# Reading a nanobody interface on a DUF4258 protein

The starting design was a 124-residue nanobody directed at a DUF4258 domain-containing protein. Every structure and outcome here comes from a model, so each is a prediction that no experiment has checked.

Target sequence, possibly one domain of the protein: MAVLKKIHEFGKRNRIEFTHHARLRMYKRGISAEDIRECLLKGRIVESHPNDRPYPSYLLFLEDKYLYTVCAVAETKIYIITAYYP

Starting nanobody: QVQLVESGGGLVQAGDSLRVSCAGSGFSIRFFTLGWFRQAPGKEREFVASISRSGITNYADSVRGRFTISRDNAESMMYLQMNSLKPEDTAVYYCAAADYPGDYYNSESDYGYWGQGTQVTVSS

This is the structural model for those sequences.
């Protein structure tokens, strides 16, 4: 799966940019940047929206931490839009 | 960043219909519960309607049956169709977005993103 491989590579290379909103929500919810990186490396895609603009967007889920991550996948980096626990 | 911009407000007569719109930009709005609030002069801002990610709607009693909220995720738009307008509906209408999954968000504190508002004026 090409997009999941791309997400893994961005996670491995730390090509991750957090929106201001995402940082605030992560702080309030006790979610660390390393939790997000783990979700990018080990999580599965549970929603795929390749036609979203300005970038394709995805919902990832990391089962062992029950962590959802909403991201947008640009050409050279991945943007973290928000993250939450169920 | 999610950005929200309202449009479509104006001056109408009692009994008329009007549709206000909210454009989302920056990133996809499909992950958000979206809502409309309104504030009349000298009053506190009040809940009007919300629509969840899955399309579940909720309405304030004062507008139920007259207003319809909808969303178009592909176009990053939310709408409020306002029918049978009354002078009491005169207010600045704000769109808002909450980024936590939920179906029944009717409190201002549930929403983290807000537009700047669009004026709706209903004359008798």
């Amino acid at each position: 799966m090409a997009v999941l491989k791309k997400i893994h590579e961005f996670g491995k290379r730390n090509r991750i940019e957090f929106t201001h909103h995402a940082r605030l929500r992560m702080y309030k919810r006790g979610i660390s940047a390393e939790d997000i990186r783990e979700c990018l490396l080990k999580g599965r895609i549970v929603e795929s929206h390749p036609n979203d603009r300005p970038y394709p967007s995805y919902l990832l889920f990391l089962e062992d931490k029950y962590l959802y991550t909403v991201c947008a996948v640009a050409e050279t980096k991945i943007y973290i839009i928000t993250a939450y626990y169920p | 960043q999610v950005q929200l911009v309202e449009s479509g407000g104006g001056l109408v007569q009692a009994g008329d219909s009007l549709r206000v719109s909210c454009a989302g930009s920056g990133f996809s709005i499909r992950f958000f519960t979206l809502g409309w609030f309104r504030q009349a002069p000298g009053k506190e801002r009040e809940f009007v309607a919300s629509i969840s990610r899955s399309g579940i709607t909720n309405y304030a009693d004062s507008v139920r049956g007259r207003f319809t909220i909808s969303r178009d995720n592909a176009e990053s738009m939310m709408y409020l169709q306002m029918n049978s307008l009354k002078p009491e509906d005169t207010a600045v209408y704000y769109c808002a977005a909450a980024d936590y999954p939920g179906d029944y968000y009717n409190s201002e504190s549930d929403y983290g993103y807000w537009g700047q508002g669009t004026q709706v004026t209903v004359s008798s």

Residues are numbered sequentially along each chain, not by an antibody scheme.

The nanobody's CDR1 loop lay across the target's strands and neighboring loops. Phe27 rested on the target's Thr19, Ala72, Tyr79 and Ile81, Phe31 on its His49, Ser57, Tyr58 and Val70, and Phe32 on its Ile81. The binder's Ser28 and Arg30 held target Asp52, while Arg53 in CDR2 formed a salt bridge with target Glu47.

In CDR3, Asp99 paired with the target's helical Arg25 and Arg29. The binder's Tyr100 and Pro101 leaned on target Tyr84, and its Tyr113 on target His21.

## 1. F32I and Y100L

Together, F32I and Y100L were predicted to diminish binding. Phe32 had touched target Ile81, while Tyr100 had met target Tyr84 and hydrogen-bonded to the Tyr85 backbone. With both rings replaced by aliphatic side chains, the model could not place the nanobody reliably.

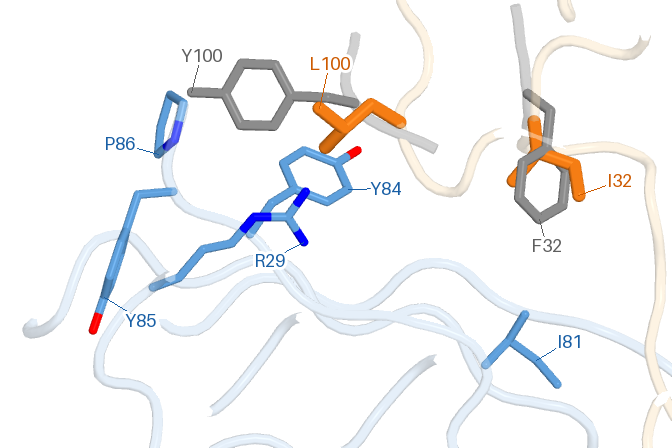
F32I and Y100L near target Ile81, Tyr84 and Tyr85, with old side chains gray, new ones orange and target residues blue. Throughout, dashed lines are the polar contacts of just the one model drawn; only those that persist from model to model count as bonds in the text.

## 2. G26W, R53H and Y100W

The combination of G26W, R53H and Y100W was also predicted to diminish binding. Trp26 reached target Tyr79, but the shorter, mostly neutral His53 gave up the salt bridge to target Glu47. Trp100 stayed against target Tyr84 without the bond to Tyr85, and Asp99 lost its hydrogen bond to target Thr82. The added packing apparently could not repay these polar losses.

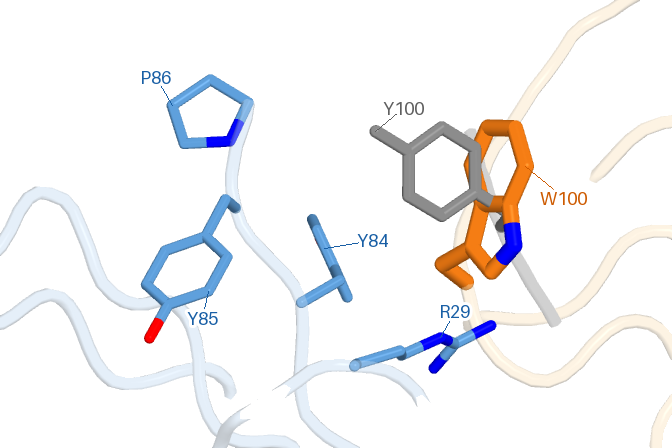
Y100W beside target Arg29, Tyr84 and Tyr85.

## 3. F27L and R30E

F27L with R30E was predicted to diminish binding sharply. No dependable bound arrangement emerged. Leucine offered less surface to the patch around target Ile81, and glutamate put a negative charge where Arg30 had paired with target Asp52, a plausible source of repulsion.

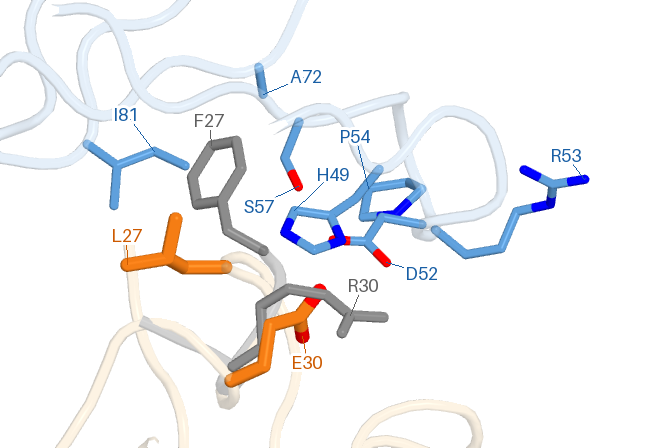
F27L and R30E overlaid on the earlier design's pose, near target His49, Asp52 and Ile81.

## 4. F27Y and Y100R

Pairing F27Y with Y100R diminished predicted binding. Tyr27 kept target Ile81 but let go of Thr19, Ala72 and Tyr79, suggesting that an extra hydroxyl fits this largely nonpolar patch poorly. Arg100 still lay against target Tyr84 but made no bond to the Tyr85 backbone.

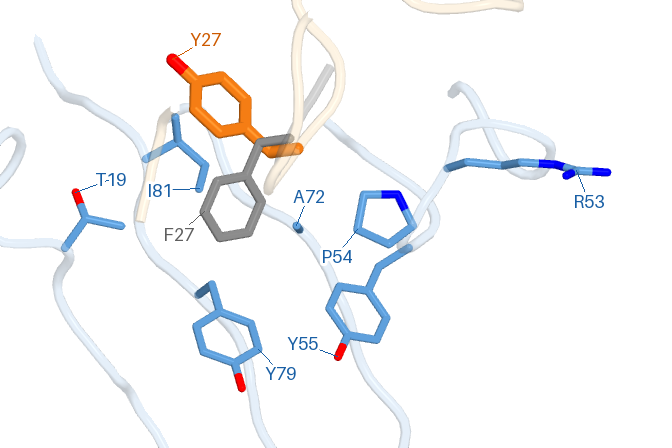
F27Y among target Thr19, Ala72, Tyr79 and Ile81.

## 5. F27N and P101M

For F27N plus P101M, predicted binding was greatly diminished. The nanobody's position became uncertain. Small, polar asparagine seems a poor substitute for the ring against target Ala72 and Ile81, though replacing the rigid proline beside target Tyr84 may also have mattered.

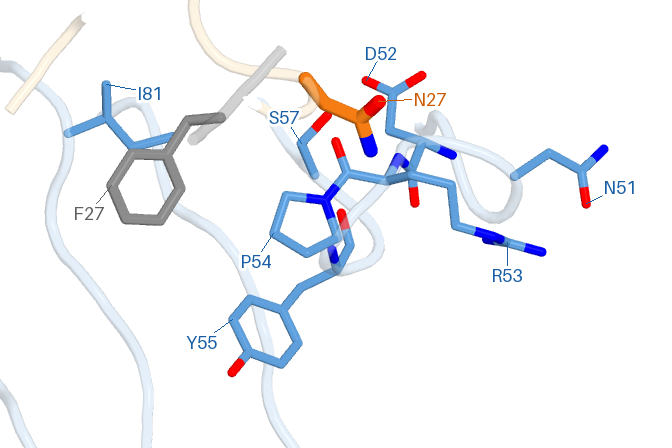
F27N superimposed on the earlier design's pose, near target Pro54, Tyr55 and Ile81.

## 6. F31W, N106D and G112E

F31W, N106D and G112E were jointly predicted to boost binding. Trp31 kept the phenylalanine's partners, extended to target Glu47 and Leu59, and hydrogen-bonded to target Ser57. Its larger ring system, which carries an NH donor, appears to suit this partly polar surface.

Glu112 newly touched target Arg25, Phe27 gained target Tyr55, and Asp106 made no lasting contact. The credit could not be divided, and all three edits went into the best design so far.

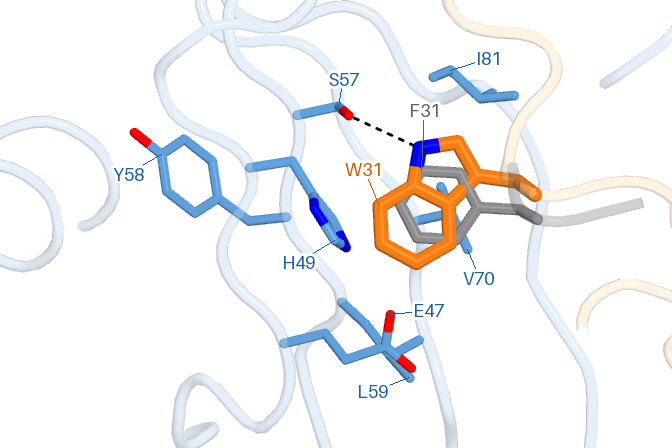
F31W against target Glu47, His49, Ser57, Leu59 and Val70.

## 7. D99S and Y100P

The model predicted that D99S with Y100P would boost binding. Ser99 surrendered the salt bridges to target Arg25 and Arg29, keeping only a contact with Thr82, and Glu112 stopped packing against target Arg25. Pro100 lost the bond to target Tyr85, but nestled against Thr82 and Tyr84 and hydrogen-bonded to Arg29 through its backbone. Proline's rigidity may have favored a useful loop shape. Both edits were carried forward.

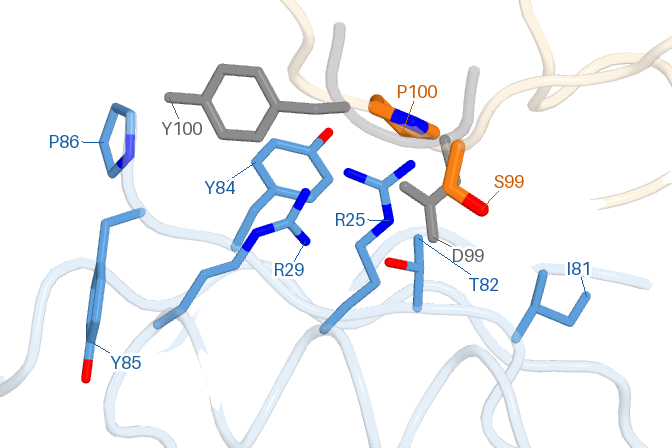
D99S and Y100P near target Arg25, Arg29, Thr82 and Tyr84.

## 8. P101V and G102E

P101V and G102E together were predicted to diminish binding substantially. Val101 still touched target Tyr84, and Glu102 formed new salt bridges with target Arg25 and Arg29. However, Ser99 left target Thr82, and Pro100 lost target Arg29 and Tyr84. The new charge pairs seem to have come at the expense of the loop's fit.

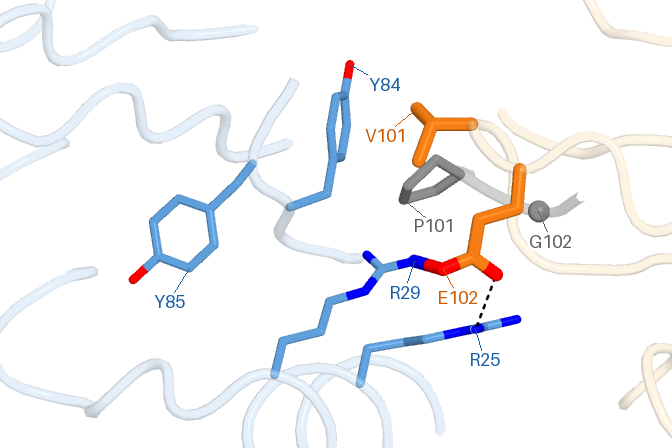
P101V and G102E beside target Arg25, Arg29 and Tyr84.

## 9. P101V and Y104T

Combining P101V with Y104T diminished binding in the prediction. Val101 retained target Tyr84, and neither residue at 104 held the target. Around target Thr82, Phe32 gained a contact and Ser99 traded packing for a hydrogen bond. Pro100 lost both Thr82 and its bond to target Arg29, hinting at a subtly reshaped loop.

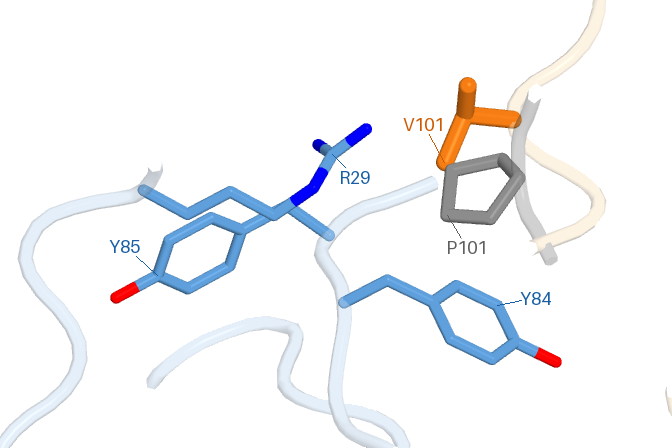
P101V near target Arg29, Tyr84 and Tyr85.

## 10. G26N and S99G

A steep drop was predicted for G26N with S99G, which diminished modelled binding. Asn26 merely grazed target Pro54 and Tyr55, as glycine had, and the binder's Gln1 picked up target Thr19. Gly99 lost target Thr82 and may have loosened CDR3, although the contacts alone hardly explain so large an effect.

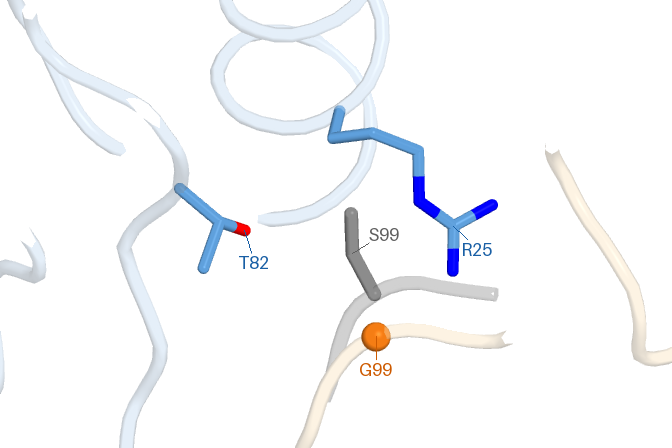
S99G near target Arg25 and Thr82.

## 11. S28T and P100Y

S28T alongside P100Y was expected to diminish binding. Thr28 touched target Asp52 without serine's hydrogen bond. The restored Tyr100 lay against target Arg29 and Tyr84 but lacked proline's backbone bond and its Thr82 contact. Glu112 also lost a backbone bond to target His21. A new salt bridge between binder Glu75 and target Arg53 evidently did not compensate.

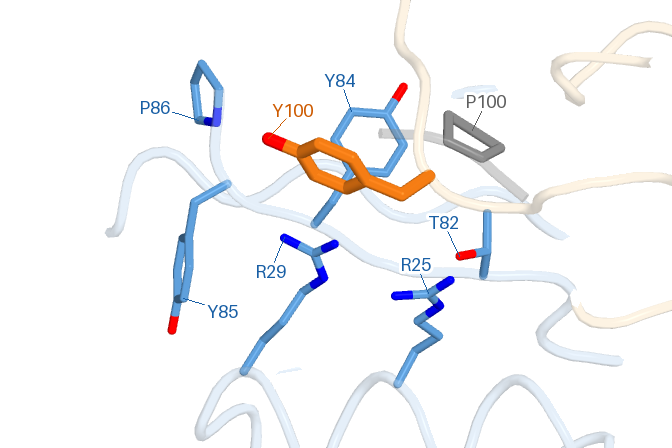
P100Y beside target Arg29, Thr82 and Tyr84.

## 12. S99D, P101V and Y104T

The trio of S99D, P101V and Y104T was predicted to diminish binding. Asp99 recovered its salt bridges to target Arg25 and Arg29 and its hydrogen bonds to His21 and Thr82. Val101 stayed on target Tyr84, and Thr104 made no steady contact. Meanwhile, Pro100 lost target Arg29 and Thr82, and Glu112 its backbone bond to target His21. Restoring the aspartate did not turn variant 9's edits into a gain.

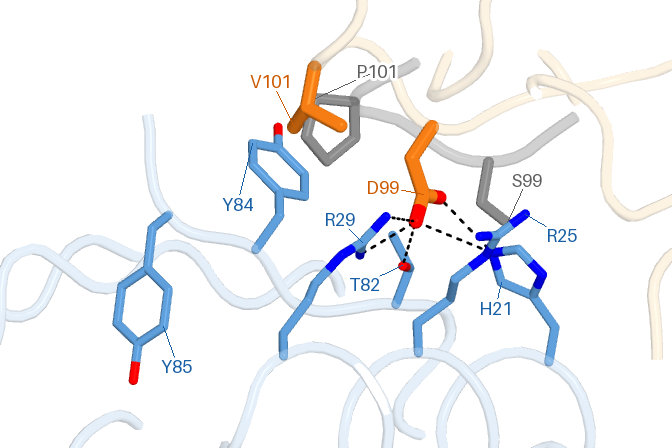
S99D and P101V among target His21, Arg25, Arg29, Thr82 and Tyr84.

## 13. S99D, P101V and G102E

With S99D, P101V and G102E, predicted binding was diminished. Asp99 again engaged the target's arginines, Val101 touched target Arg29 and Tyr84, and Phe32 and Glu112 gained contacts with target His21. Pro100 lost its hold, however, and Glu102 found no partner. The setback was milder than in variant 8, which differed only in having Ser99, suggesting that aspartate helped in this setting.

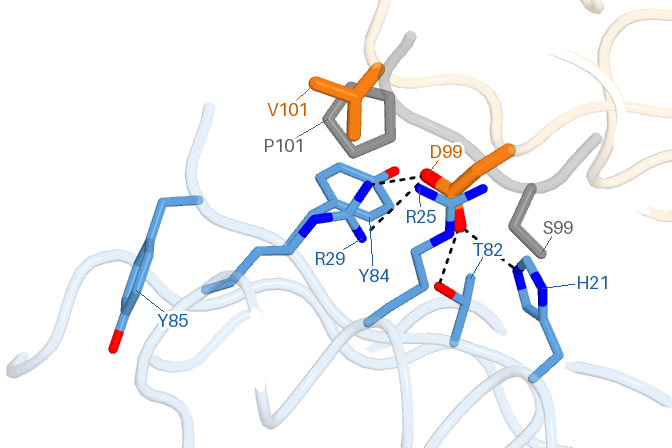
S99D and P101V near target His21, Arg25, Arg29 and Tyr84.

## 14. W31F, P100Y and E112G

The reversions W31F, P100Y and E112G were predicted to diminish binding markedly. Phe31 lost target Glu47, Leu59 and the hydrogen bond to Ser57. Gly112 only brushed target His21, where glutamate had bonded to it and paired with Arg25. Tyr100 hydrogen-bonded to target Arg29 but lost Thr82. The result supported the three replaced residues as a group.

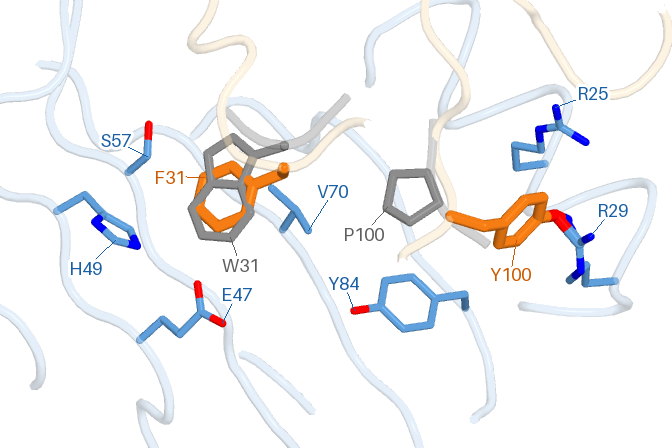
W31F and P100Y near target Arg29, Glu47, Ser57, Val70 and Tyr84.

## 15. W31K, S99L and P100D

W31K, S99L and P100D greatly diminished predicted binding. The model settled on no convincing complex. Flexible, charged lysine probably could not cover the strand surface around target Val70 as tryptophan had, while the CDR3 edits put a greasy side chain near the target's arginines and removed proline's constraint.

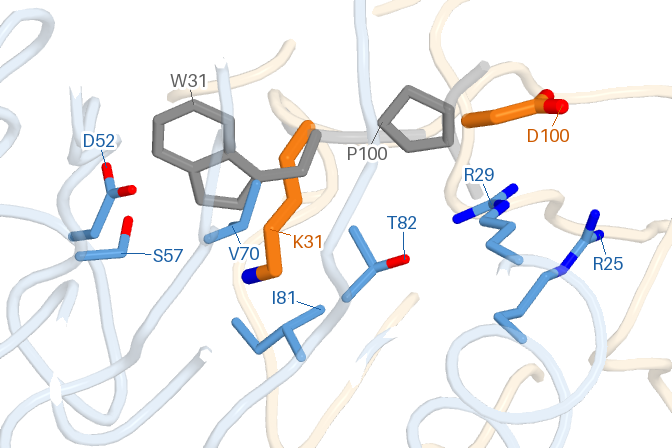
W31K and P100D mapped onto the earlier design's pose, near target Arg29, Ser57, Val70 and Thr82.

## 16. S99D, P101V and D110T

The set of S99D, P101V and D110T was predicted to boost binding. Asp99 hydrogen-bonded to target His21 and Thr82 and paired with Arg29. Pro100 lost its contacts, but Val101 took over the backbone bond to target Arg29 while staying on Tyr84. Phe32 and Glu112 gained contacts with target His21.

Variants 12 and 13 shared the first two edits but lacked that backbone bond. D110T may have helped the loop settle, though indirectly: Asp110 had only skimmed target Arg25, and Thr110 made no lasting contact. All three edits joined the best design so far.

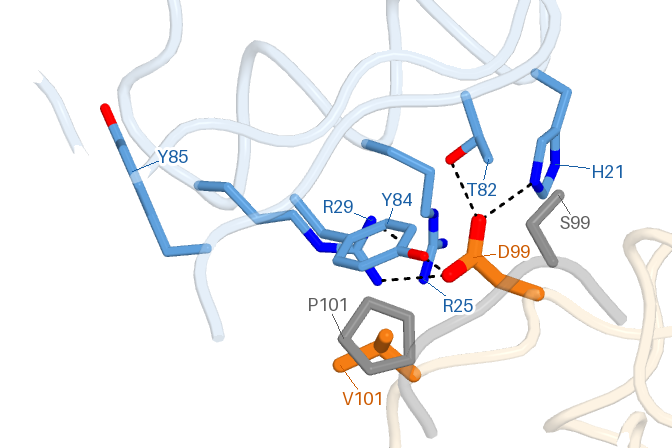
S99D and P101V facing target His21, Arg29, Thr82 and Tyr84.

## 17. G26L, R30H and R53K

G26L, R30H and R53K were predicted to diminish binding severely. Leu26 scarcely met the target, and Lys53 preserved the salt bridge to target Glu47. His30 hydrogen-bonded to target Asp52 but lacked arginine's salt bridge and its bond to target His49, a plausible cost. Despite some new CDR3 packing, Phe27 lost target Tyr55, Phe32 left target His21, and Asp99 no longer bonded to it.

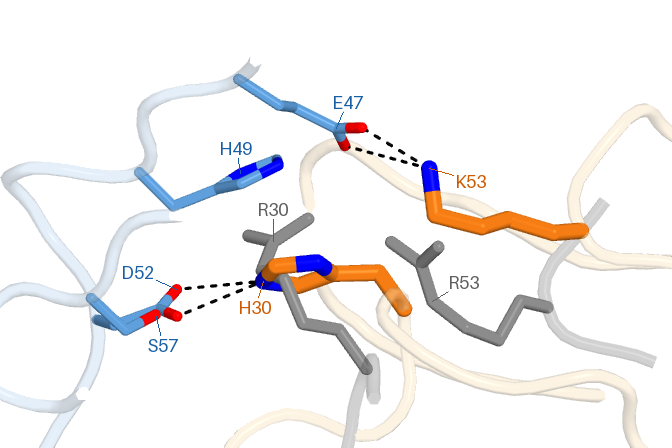
R30H and R53K near target Glu47, His49 and Asp52.

## 18. W31Q, D99E and Y113I

Predicted binding was heavily diminished by W31Q, D99E and Y113I. Gln31 hydrogen-bonded to target Glu47 but kept only Val70 from tryptophan's broad footprint. Glu99 paired with the target's Arg25 and Arg29, and Ile113 still touched target His21. The nanobody shifted, bringing its N-terminus onto target Thr19 and taking Phe27 off Thr19, Tyr55 and Ala72. Polar bonds seemingly could not replace the aromatic packing.

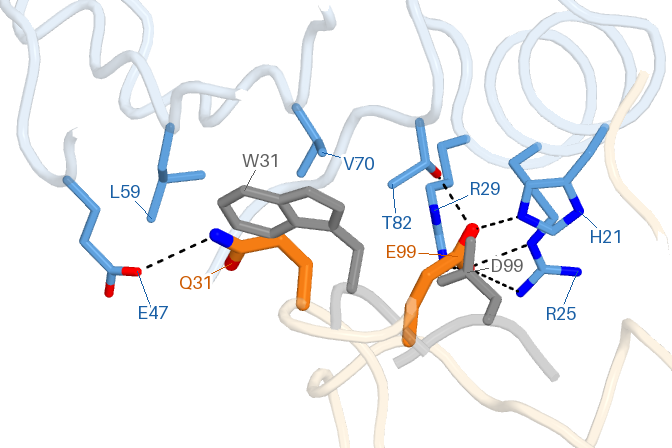
W31Q and D99E near target Arg25, Arg29, Glu47 and Val70.

## 19. R30L, W31I and Y113K

R30L with W31I and Y113K was predicted to diminish binding strongly. The binding arrangement was left unresolved. Leucine could not pair with target Asp52, isoleucine lacked tryptophan's flat face and hydrogen-bond donor, and lysine replaced the ring against target His21. Any of these could have contributed.

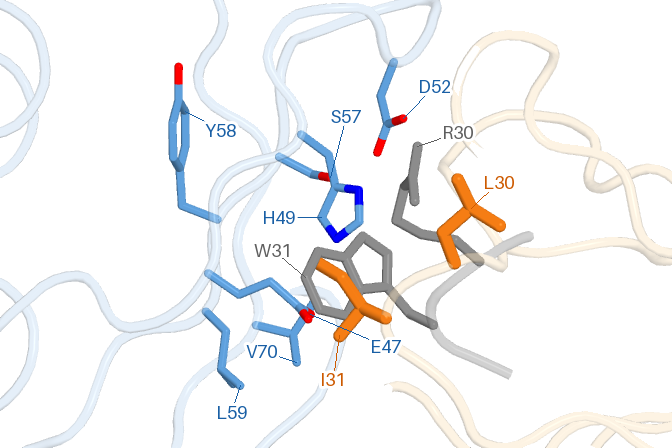
R30L and W31I near target His49, Asp52, Ser57 and Val70.

## What this target wants from a binder

Variant 16 was the best overall, with a confidently modelled interface and predicted binding far better than at the start. It carried F31W, Y100P, P101V, N106D, D110T and G112E, with Asp99 restored.

Final nanobody: QVQLVESGGGLVQAGDSLRVSCAGSGFSIRWFTLGWFRQAPGKEREFVASISRSGITNYADSVRGRFTISRDNAESMMYLQMNSLKPEDTAVYYCAAADPVGDYYDSESTYEYWGQGTQVTVSS

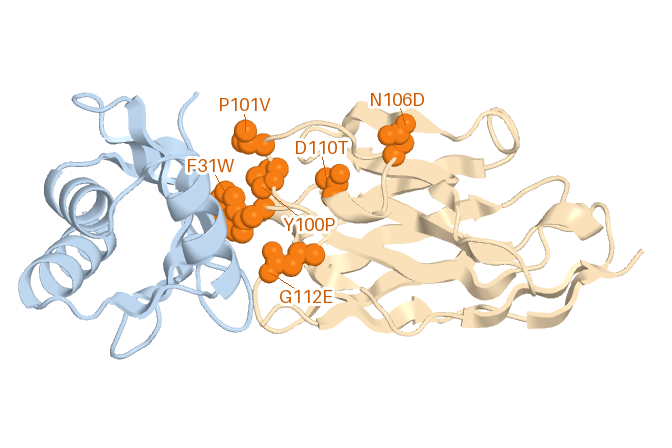
The final complex, with the target pale blue, the binder pale orange and side chains that differ from the start as orange spheres.

Because edits always came in groups, individual preferences remain inferences. In CDR1, the predictions favor aromatic cover for the target's strands: Phe27 over target Ala72, Tyr79 and Ile81, Trp31 across Ser57, Leu59 and Val70, and Phe32 between His21 and Ile81. Nearby, they favor Ser28 and Arg30 facing target Asp52, and a positive side chain at binder position 53 facing target Glu47.

In CDR3, they favor a loop whose backbone can bond to target Arg29, achieved with Pro100 and, in the final setting, Val101 against target Tyr84. Position 99 suited a small polar side chain by target Thr82, serine or aspartate depending on its neighbors. Glu112 and Tyr113 completed the contact with target His21.

The predictions argue against smaller or more polar replacements for the CDR1 rings, and against removing Arg30's charge. Every variant that replaced Gly26 or Gly102, or changed Tyr104 to threonine, also fared worse. Extra salt bridges are best judged by whether the surrounding packing and backbone bonds survive.